Biochemist: The target is a sterol-binding protein from the Bacteroidota/Chlorobiota group: MAIETLHDLFEAYQKNFVPERAEGIDATFQLHLSGEGGGDFVLRVRDGHLTIEEGVAENPTTTLRASARDWIDLSLGRANPMTLMMTGRLKVSGSIPMATKFQSMFRTG

The starting binder is a nanobody, numbered sequentially along its chain: EVQLVESGGGLVQAGESLRLSCAASGSISNYYLLGWYRQPPGKQREGVAAINRDGNTVYAESVKGRFAISKANAKNTVYLQMNSLRPEDTAVYYCKVFIDYPPYWGQGTQVTVSS

The two are predicted to dock like this:
């Protein structure tokens, strides 16, 4: 399956989400994704369930800022999050530990 | 409050090596990400290398293969081994730690590489 847009990516997130890996997690992830095809998205993990909505959360657990392209590349393993953070291309505020847990909630392969 | 003290800078000739140290006032095992940054004369501060809690490392392209970041949790110290130094590596080098809020910086140590 080719993932080229945020729509493709979020569809894959929902499909590959593993509730058991999010056990006990109640977190709101605010994404501010810049550039073509970007936007503002709220990803909520609660009760082993993932919801994805366009918009801005009032009190997110973690806020992540990147270009839409960098976010897709990061999610597909084509970009290193530490490199993106070091160079200022990925900005994380709020809970950094929760940001690092996000990718572990999804099936690989 | 976290205090960071860089040391090990100095004047060296191109091709030589230098090892920088960054001593933290508290335990570094709790810091998610630690890094080295540098500010060359007349330029903006730039990232050089970073290491996370698990020991994973990343490097700027300009230093890959020449610099190595490491840490010793028992000594609360982060290191930057700089090999094959070039005049372009001349800069004030800063240690930086990430802790949920604005990151903490050290005071810097000067590295000057003469041709």
């Amino acid at each position: 399956m080719a993932i080229e847009t945020l729509h493709d990516l979020f569809e894959a997130y929902q499909k590959n989400f593993v509730p058991e890996r999010a056990e006990g997690i109640d977190a709101t992830f605010q994404l501010h994704l810049s550039g073509e095809g970007g936007g503002d998205f709220v990803l909520r993990v609660r009760d082993g369930h993932l919801t994805i909505e366009e918009g801005v959360a009032e009190n997110p657990t973690t806020t992540l800022r990147a270009s839409a392209r960098d976010w897709i590349d990061l999610s597909l393993g084509r970009a290193n999050p530490m490199t993106l953070m070091m160079t200022g291309r990925l900005k994380v505020s709020g809970s950094i530990p929760m940001a690092t847990k996000f990718q572990s909630m999804f099936r690989t392969g | 409050e976290v205090q960071l003290v860089e040391s090990g800078g100095g004047l060296v000739q191109a091709g030589e090596s230098l090892r920088l140290s960054c001593a933290a006032s508290g335990s570094i095992s709790n810091y998610y990400l630690l890094g080295w940054y540098r500010q060359p004369p007349g330029k903006q501060r730039e990232g050089v290398a970073a290491i996370n809690r698990d020991g994973n490392t990343v490097y700027a392209e300009s230093v890959k293969g020449r610099f190595a970041i490491s840490k010793a949790n028992a000594k609360n110290t982060v290191y930057l081994q700089m090999n094959s130094l070039r005049p372009e590596d001349t800069a004030v080098y800063y240690c930086k730690v990430f802790i949920d809020y604005p990151p903490y910086w050290g005071q810097g140590t000067q590295v000057t590489v003469s041709s």

How does it sit?

Structural biologist: It covers a mostly helical, hydrophobic patch. The nanobody's CDR1 puts Tyr32 against target Ile96 and Thr100, and Leu33 against Met82 and Met85. In CDR2, Asn52 meets Met82, and Val58 meets Met82 and Met86. Framework Tyr37 hydrogen-bonds to the backbone of target Met86. All structures and binding effects here are computed, and only experiments could confirm them.

Biochemist: What does Ala50Gly + Asn56Leu do in CDR2? Both original residues graze target Met82, and Ala50 also grazes Met86.

Structural biologist: Predicted stability is essentially unchanged, so the starting design remains our baseline. Both positions stay peripheral, although binder Leu33 gains contact with target Met86.

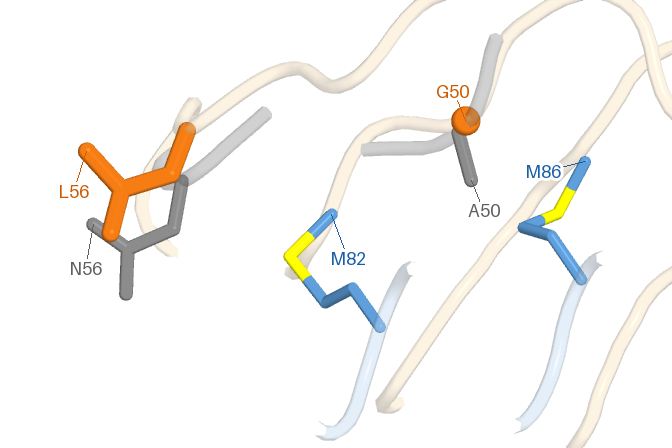
Ala50Gly + Asn56Leu near target Met82 and Met86, with old side chains gray, new ones orange and target residues blue. Dashes in these pictures mark polar contacts in a single prediction; the text follows the consensus of the predictions, so the two can differ.

Biochemist: And Tyr32Arg + Asn56Phe + Thr57Asn? Tyr32 rests on target Ile96 and Thr100, while the others skim Met82.

Structural biologist: This is predicted to destabilize the complex severely, leaving no reliable placement. A charged arginine may suit the greasy surface around Ile96 poorly, but its effect isn't isolated.

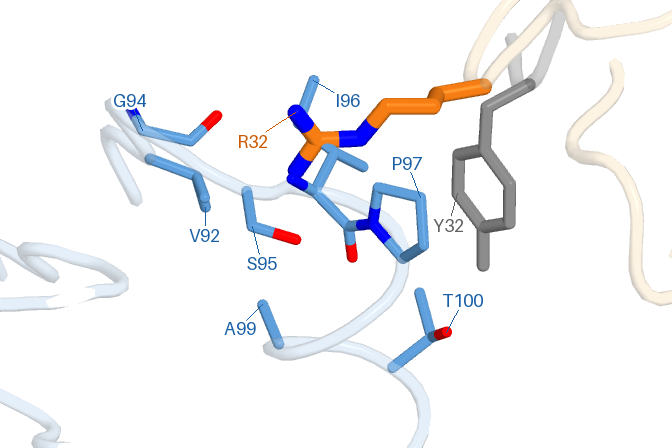
Tyr32Arg laid onto the baseline's pose, near target Ile96, Pro97 and Thr100.

Biochemist: What about Asn56Asp + Tyr101Arg? Asn56 brushes target Met82, and Tyr101 in CDR3 has no lasting contact.

Structural biologist: The pair is predicted to stabilize the complex and becomes the baseline. Asp56 still only brushes Met82 and Arg101 finds no regular partner, so the contacts don't explain the gain.

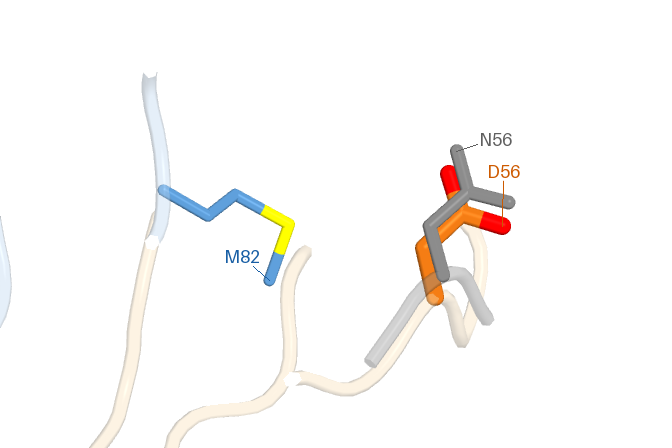
Asn56Asp beside target Met82.

Biochemist: Take Tyr32Val + Phe98Trp + Pro103Thr. Tyr32 lies against target Ile96 and Thr100, CDR3's Phe98 lies against Met85, and Pro103 holds no consistent contact.

Structural biologist: The prediction hardly moves, and the baseline stays. Val32 meets Ile96 and Pro97, Trp98 spans Met85 and Ile96, and Thr103 grazes Ile96. The tryptophan's wider reach might offset losing the tyrosine ring.

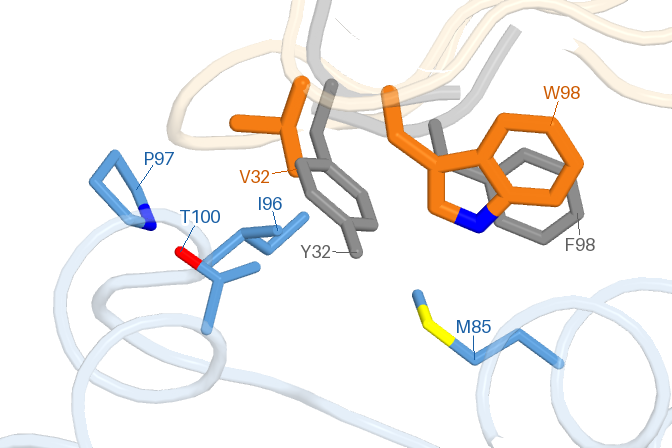
Tyr32Val + Phe98Trp with target Met85, Ile96, Pro97 and Thr100.

Biochemist: How does Tyr59Lys + Ile99Pro fare? Tyr59 in CDR2 lightly touches target Met86, and Ile99 in CDR3 lightly touches Ile96.

Structural biologist: It is predicted to destabilize the complex. Lys59 stays marginal and Pro99 presses against Ile96, but binder Phe98 loses Met85. Proline restricts the backbone and may pull its neighbor out of position.

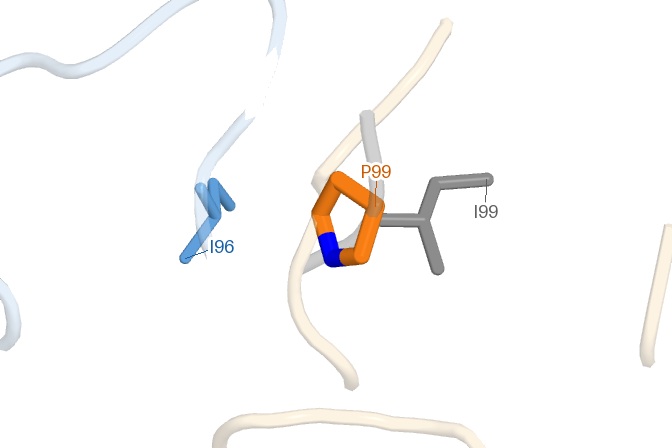
Ile99Pro beside target Ile96.

Biochemist: Consider Thr57Lys + Phe98Lys, where Thr57 skims target Met82 and Phe98 leans on Met85.

Structural biologist: A less stable complex is predicted. Lys57 still skims Met82. Lys98 touches Ile96 and hydrogen-bonds to the backbone of target Val92, but leaves Met85. That bond may be poor compensation for losing an aromatic ring against methionine.

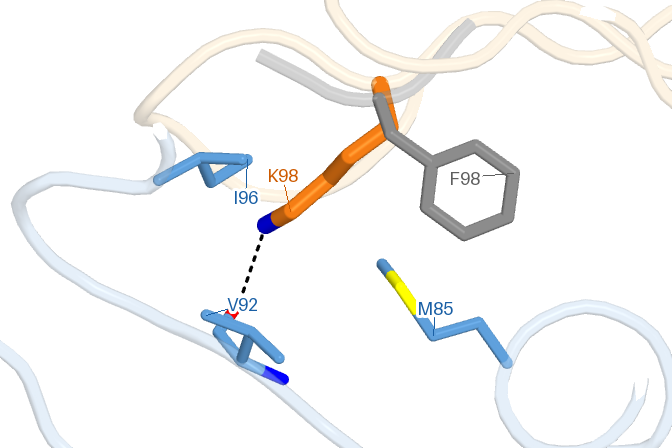
Phe98Lys among target Met85, Val92 and Ile96.

Biochemist: What happens with Leu33Pro + Ile51Tyr + Ile99Phe? Leu33 sits against target Met82 and Met85, while Ile51 grazes Met82 and Ile99 grazes Ile96.

Structural biologist: The predicted destabilization is large, and the nanobody has no dependable pose. Proline could remove central packing and distort CDR1, though either new aromatic ring might also fit badly.

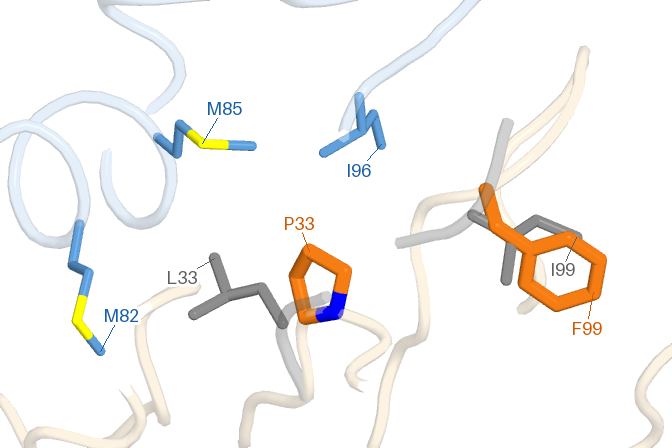
Leu33Pro + Ile99Phe laid onto the baseline's pose, with target Met82, Met85 and Ile96.

Biochemist: And Asn52Asp + Asp100Thr? Asn52 contacts target Met82, and CDR3's Asp100 just reaches Gly94.

Structural biologist: Together they are predicted to destabilize the complex. Asp52 keeps Met82, and Thr100 nestles against Gly94 and hydrogen-bonds to its backbone. However, binder Phe98 loses Met85 again. That loss, or a charge beside Met82, may outweigh the new bond.

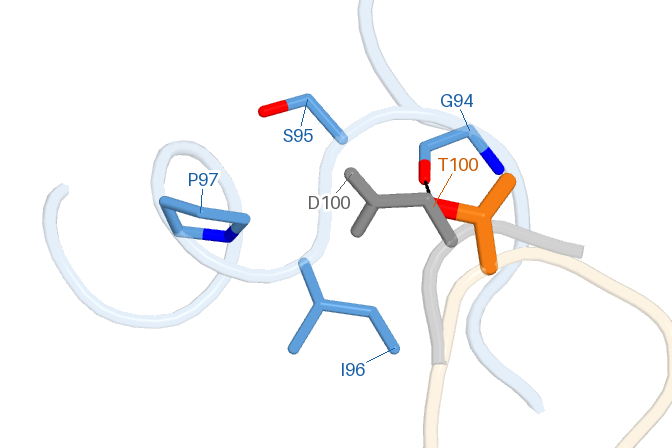
Asp100Thr near target Gly94, Ser95, Ile96 and Pro97.

Biochemist: Then there's Asp56Ile + Val58Met + Asp100Asn. Val58 rests on target Met82, Asp56 brushes it, and Asp100 brushes Gly94.

Structural biologist: Predicted stability drops sharply, and no trustworthy arrangement emerges. Two negative charges disappear while position 58 grows longer, and I can't separate those effects.

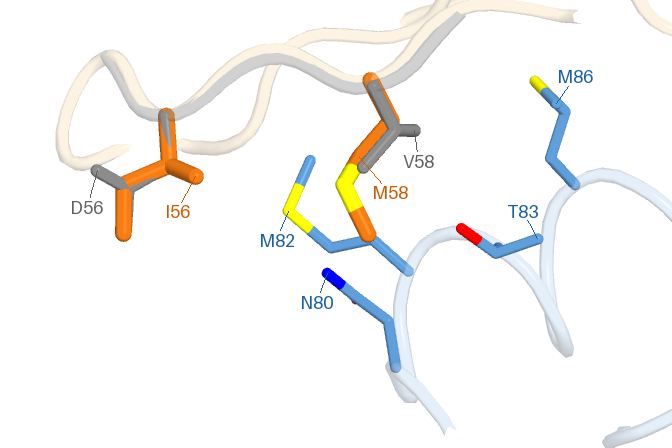
Val58Met + Asp56Ile laid onto the baseline's pose, near target Asn80, Met82, Thr83 and Met86.

Biochemist: What of Val58Ala + Arg101Ser? Val58 meets target Met82, whereas Arg101 has no persistent partner.

Structural biologist: This variant is predicted to destabilize the complex. Ala58 still meets Met82, and Ser101 remains unengaged. Alanine offers less hydrophobic surface, which may matter, but so may losing the arginine.

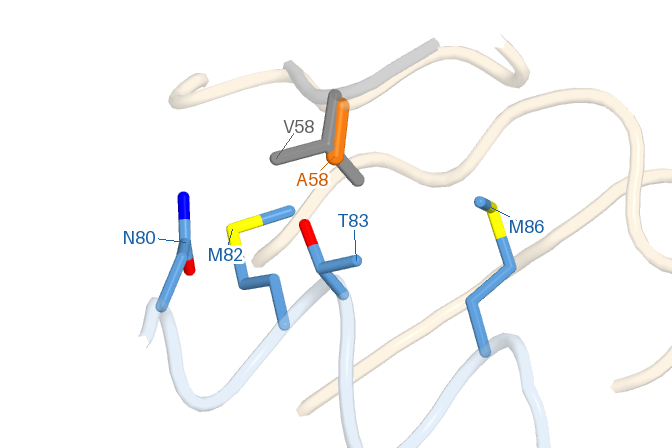
Val58Ala near target Asn80, Met82, Thr83 and Met86.

Biochemist: How about Phe98Trp + Pro102Ala + Pro103Thr, all in CDR3? Phe98 contacts target Met85, and neither proline regularly touches the target.

Structural biologist: It is predicted to stabilize the complex greatly, making it the new baseline. Trp98 bridges Met85 and Ile96, Ala102 grazes Ile96, and Thr103 stays unengaged. Binder Asp100 now forms a backbone-to-backbone hydrogen bond with Ile96, and Arg101 settles against target Gly94 and Ser95. Phe98Trp and Pro103Thr brought no net gain alongside Tyr32Val, so removing Pro102 may help the loop settle, though that isn't isolated.

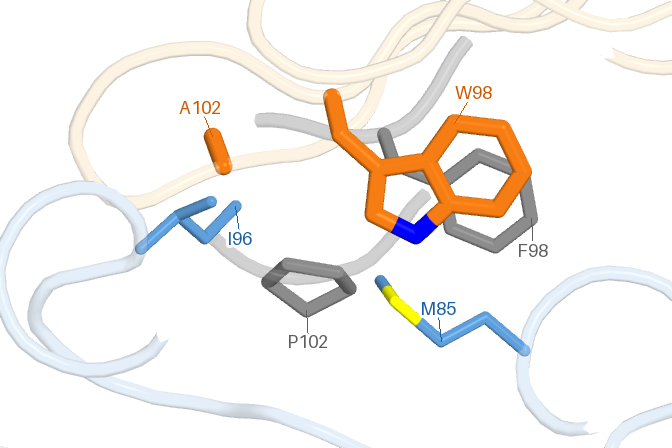
Phe98Trp + Pro102Ala with target Met85 and Ile96.

Biochemist: Now Ile99Tyr + Arg101Leu + Ala102Trp. Ile99 and Ala102 skim target Ile96, and Arg101 lies along Gly94 and Ser95.

Structural biologist: Heavy destabilization is predicted, with no credible docking. Two bulky rings may crowd the loop, and leucine lacks arginine's reach and charge.

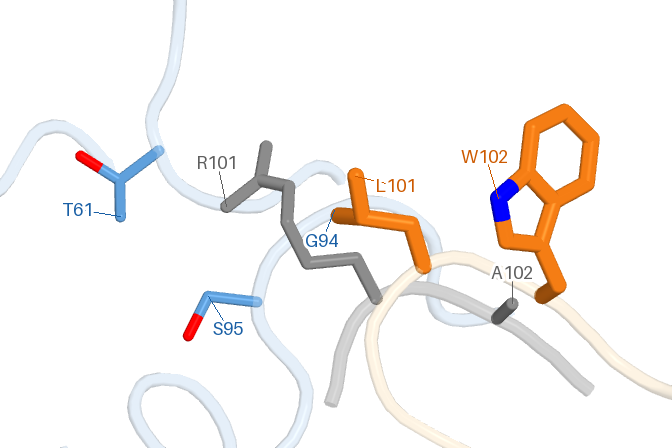
Arg101Leu + Ala102Trp near target Thr61, Gly94 and Ser95.

Biochemist: What about Tyr32Val + Leu33Met? In this baseline, Tyr32 covers target Ile96, Pro97 and Thr100, and Leu33 covers Met82 and Met85.

Structural biologist: The pair is predicted to stabilize the complex substantially and is carried forward. Both new residues keep the same partners, while binder Arg101 lets go of Ser95. The contacts alone don't explain this. Perhaps compact valine fits well against Ile96 and Pro97, and flexible methionine molds itself to the target's methionines.

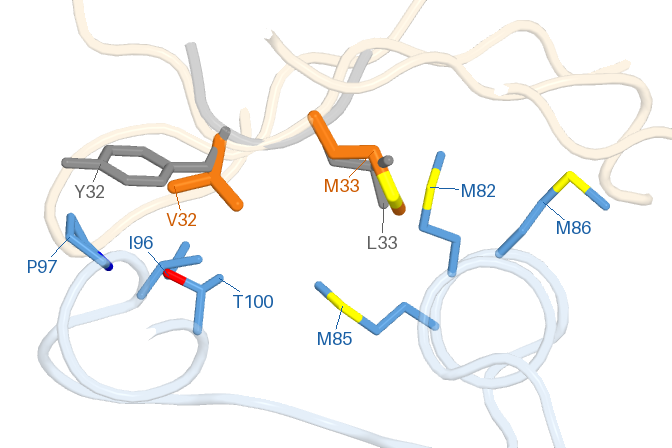
Tyr32Val + Leu33Met against target Met82, Met85, Ile96, Pro97 and Thr100.

Biochemist: And Trp98Tyr + Asp100Asn? Trp98 spans target Met85 and Ile96, and Asp100's backbone bonds to that of Ile96.

Structural biologist: These are predicted to destabilize the complex badly, leaving its geometry uncertain. Tyrosine is smaller and more polar than tryptophan. Asparagine could make the same backbone bond, so any cost at 100 would presumably involve charge or loop shape.

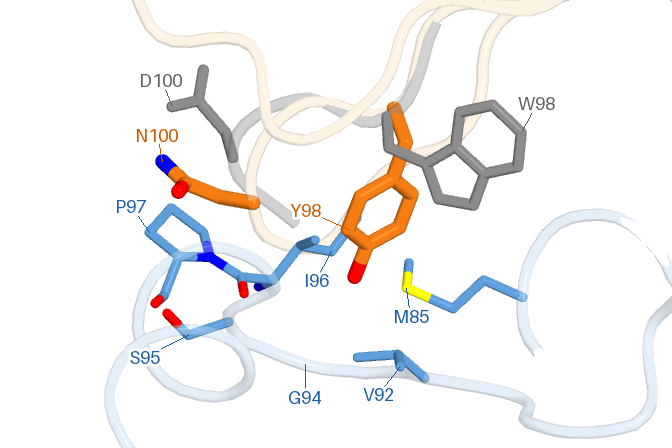
Trp98Tyr + Asp100Asn laid onto the baseline's pose, near target Met85, Gly94 and Ile96.

Biochemist: Suppose it's Trp98Tyr + Arg101Thr, with Trp98 on target Met85 and Ile96, and Arg101 on Gly94?

Structural biologist: A large loss of stability is predicted, although Tyr98 and Thr101 retain those partners. Smaller side chains may cover them less fully. Both variants containing Tyr98 fare poorly, but neither tests it alone.

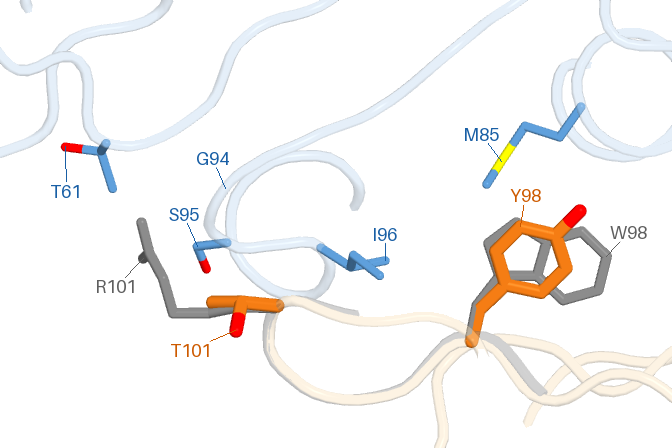
Arg101Thr + Trp98Tyr with target Met85, Gly94, Ser95 and Ile96.

Biochemist: What does Asp56Leu + Ala102Arg give? Asp56 grazes target Met82, and Ala102 grazes Ile96.

Structural biologist: The substitutions are predicted to destabilize the complex. Both contacts remain glancing and offer no explanation. Leu56 was tolerated earlier in place of asparagine, so losing aspartate or adding arginine may matter more than leucine itself.

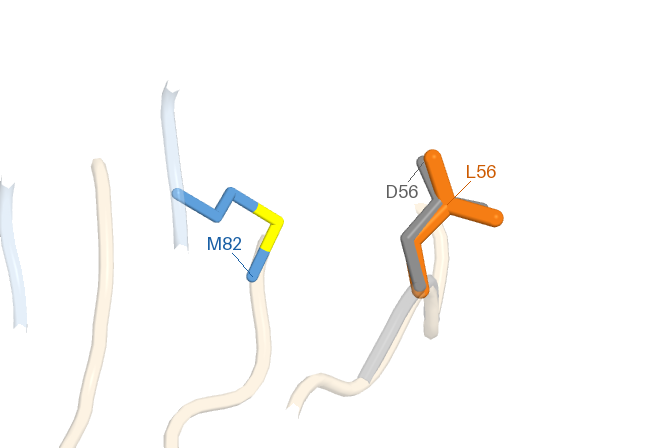
Asp56Leu beside target Met82.

Biochemist: Take Asn52Asp + Asp100Tyr. Asn52 rests against target Met82, and Asp100 makes its backbone bond to Ile96.

Structural biologist: The complex is predicted to be much less stable, yet both interactions survive. Both variants with Asp52 lose ground, consistent with an unfavorable charge beside methionine. Both also replace Asp100, however, so the cause stays open.

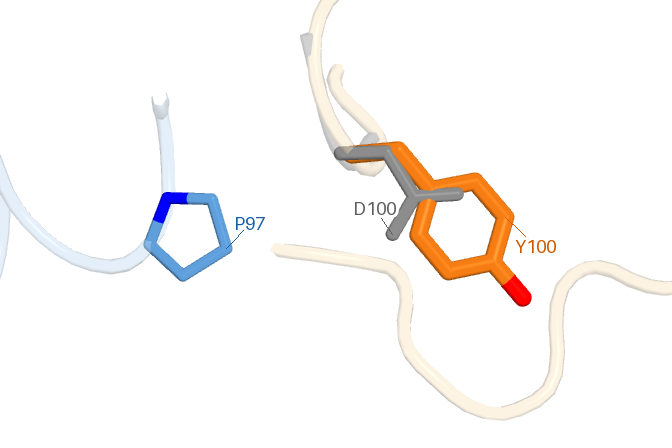
Asp100Tyr near target Pro97.

Biochemist: How does Trp98Leu + Ile99Val + Arg101Asn compare? Trp98 bridges target Met85 and Ile96, Ile99 brushes Ile96, and Arg101 meets Gly94.

Structural biologist: It is predicted to destabilize the complex markedly. Leu98 keeps only Ile96, Val99 loses touch, and Asn101 merely skims Ser95. Binder Val32 also loses Pro97, and Asp100's backbone bond disappears. Shrinking these side chains together probably loosens CDR3.

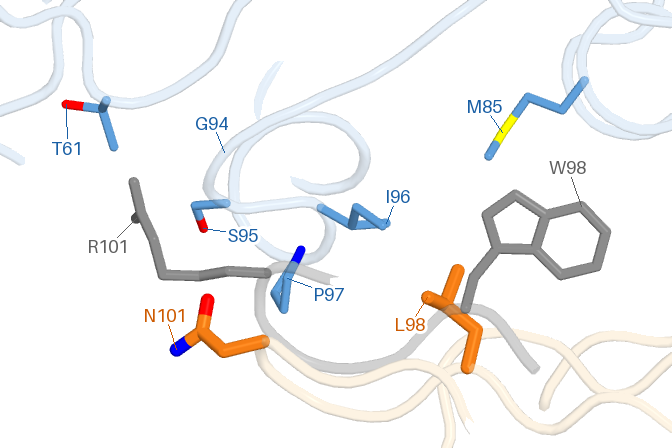
Arg101Asn + Trp98Leu near target Met85, Gly94, Ser95, Ile96 and Pro97.

Biochemist: And Ala50Val + Tyr59Ile? Ala50 lightly touches target Met82 and Met86, and Tyr59 lightly touches Met86.

Structural biologist: Predicted stability is about level, so the baseline stands. Val50 fits against both methionines and binder Val58 gains target Thr83, while Ile59 loses contact. The extra packing brings no net benefit.

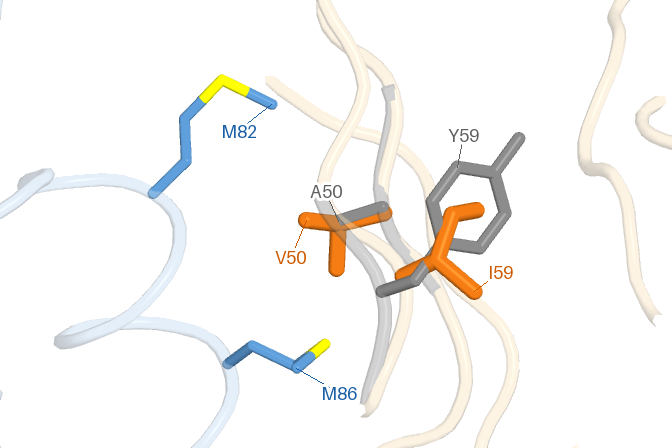
Ala50Val + Tyr59Ile near target Met82 and Met86.

Biochemist: Which design comes out best overall?

Structural biologist: The one carrying Tyr32Val + Leu33Met + Asn56Asp + Phe98Trp + Tyr101Arg + Pro102Ala + Pro103Thr. It is predicted to form a far more stable complex than the start, with a confidently modelled interface.

Its sequence is: EVQLVESGGGLVQAGESLRLSCAASGSISNYVMLGWYRQPPGKQREGVAAINRDGDTVYAESVKGRFAISKANAKNTVYLQMNSLRPEDTAVYYCKVWIDRATYWGQGTQVTVSS

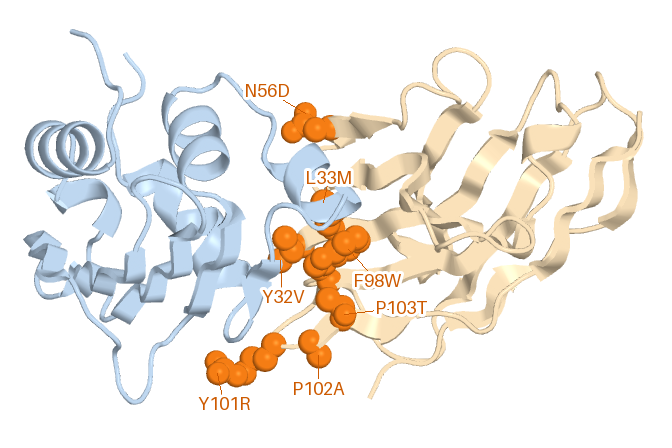
The whole final complex, with the target pale blue, the binder pale orange and side chains that differ from the start as orange spheres.

Biochemist: So what does this target want from a binder?

Structural biologist: The predictions favor hydrophobic cover over two neighboring areas. At target Met82, Met85 and Met86, the binder supplies flexible Met33, compact Val58, neutral Asn52 and Tyr37, which hydrogen-bonds to the Met86 backbone. At target Ile96, Pro97 and Thr100, small, branched Val32 serves well. The large ring of Trp98 links the two areas.

They also favor a CDR3 without prolines at 102 and 103, with Asp100's backbone bonded to target Ile96 and long Arg101 against Gly94. Asp56 is worth keeping, though its role is unexplained, and position 50 appears tolerant.

The predictions disfavor variants with a charge at 32, 52 or 98, proline at 33 or 99, bulky residues at 99 or 102, a residue smaller than tryptophan at 98, or replacements for Val58, Asp100 or Arg101. These substitutions all came in combinations, so each warning is an inference. An added hydrogen bond is no guarantee of predicted stability, especially when position 98 loses its hold on target Met85.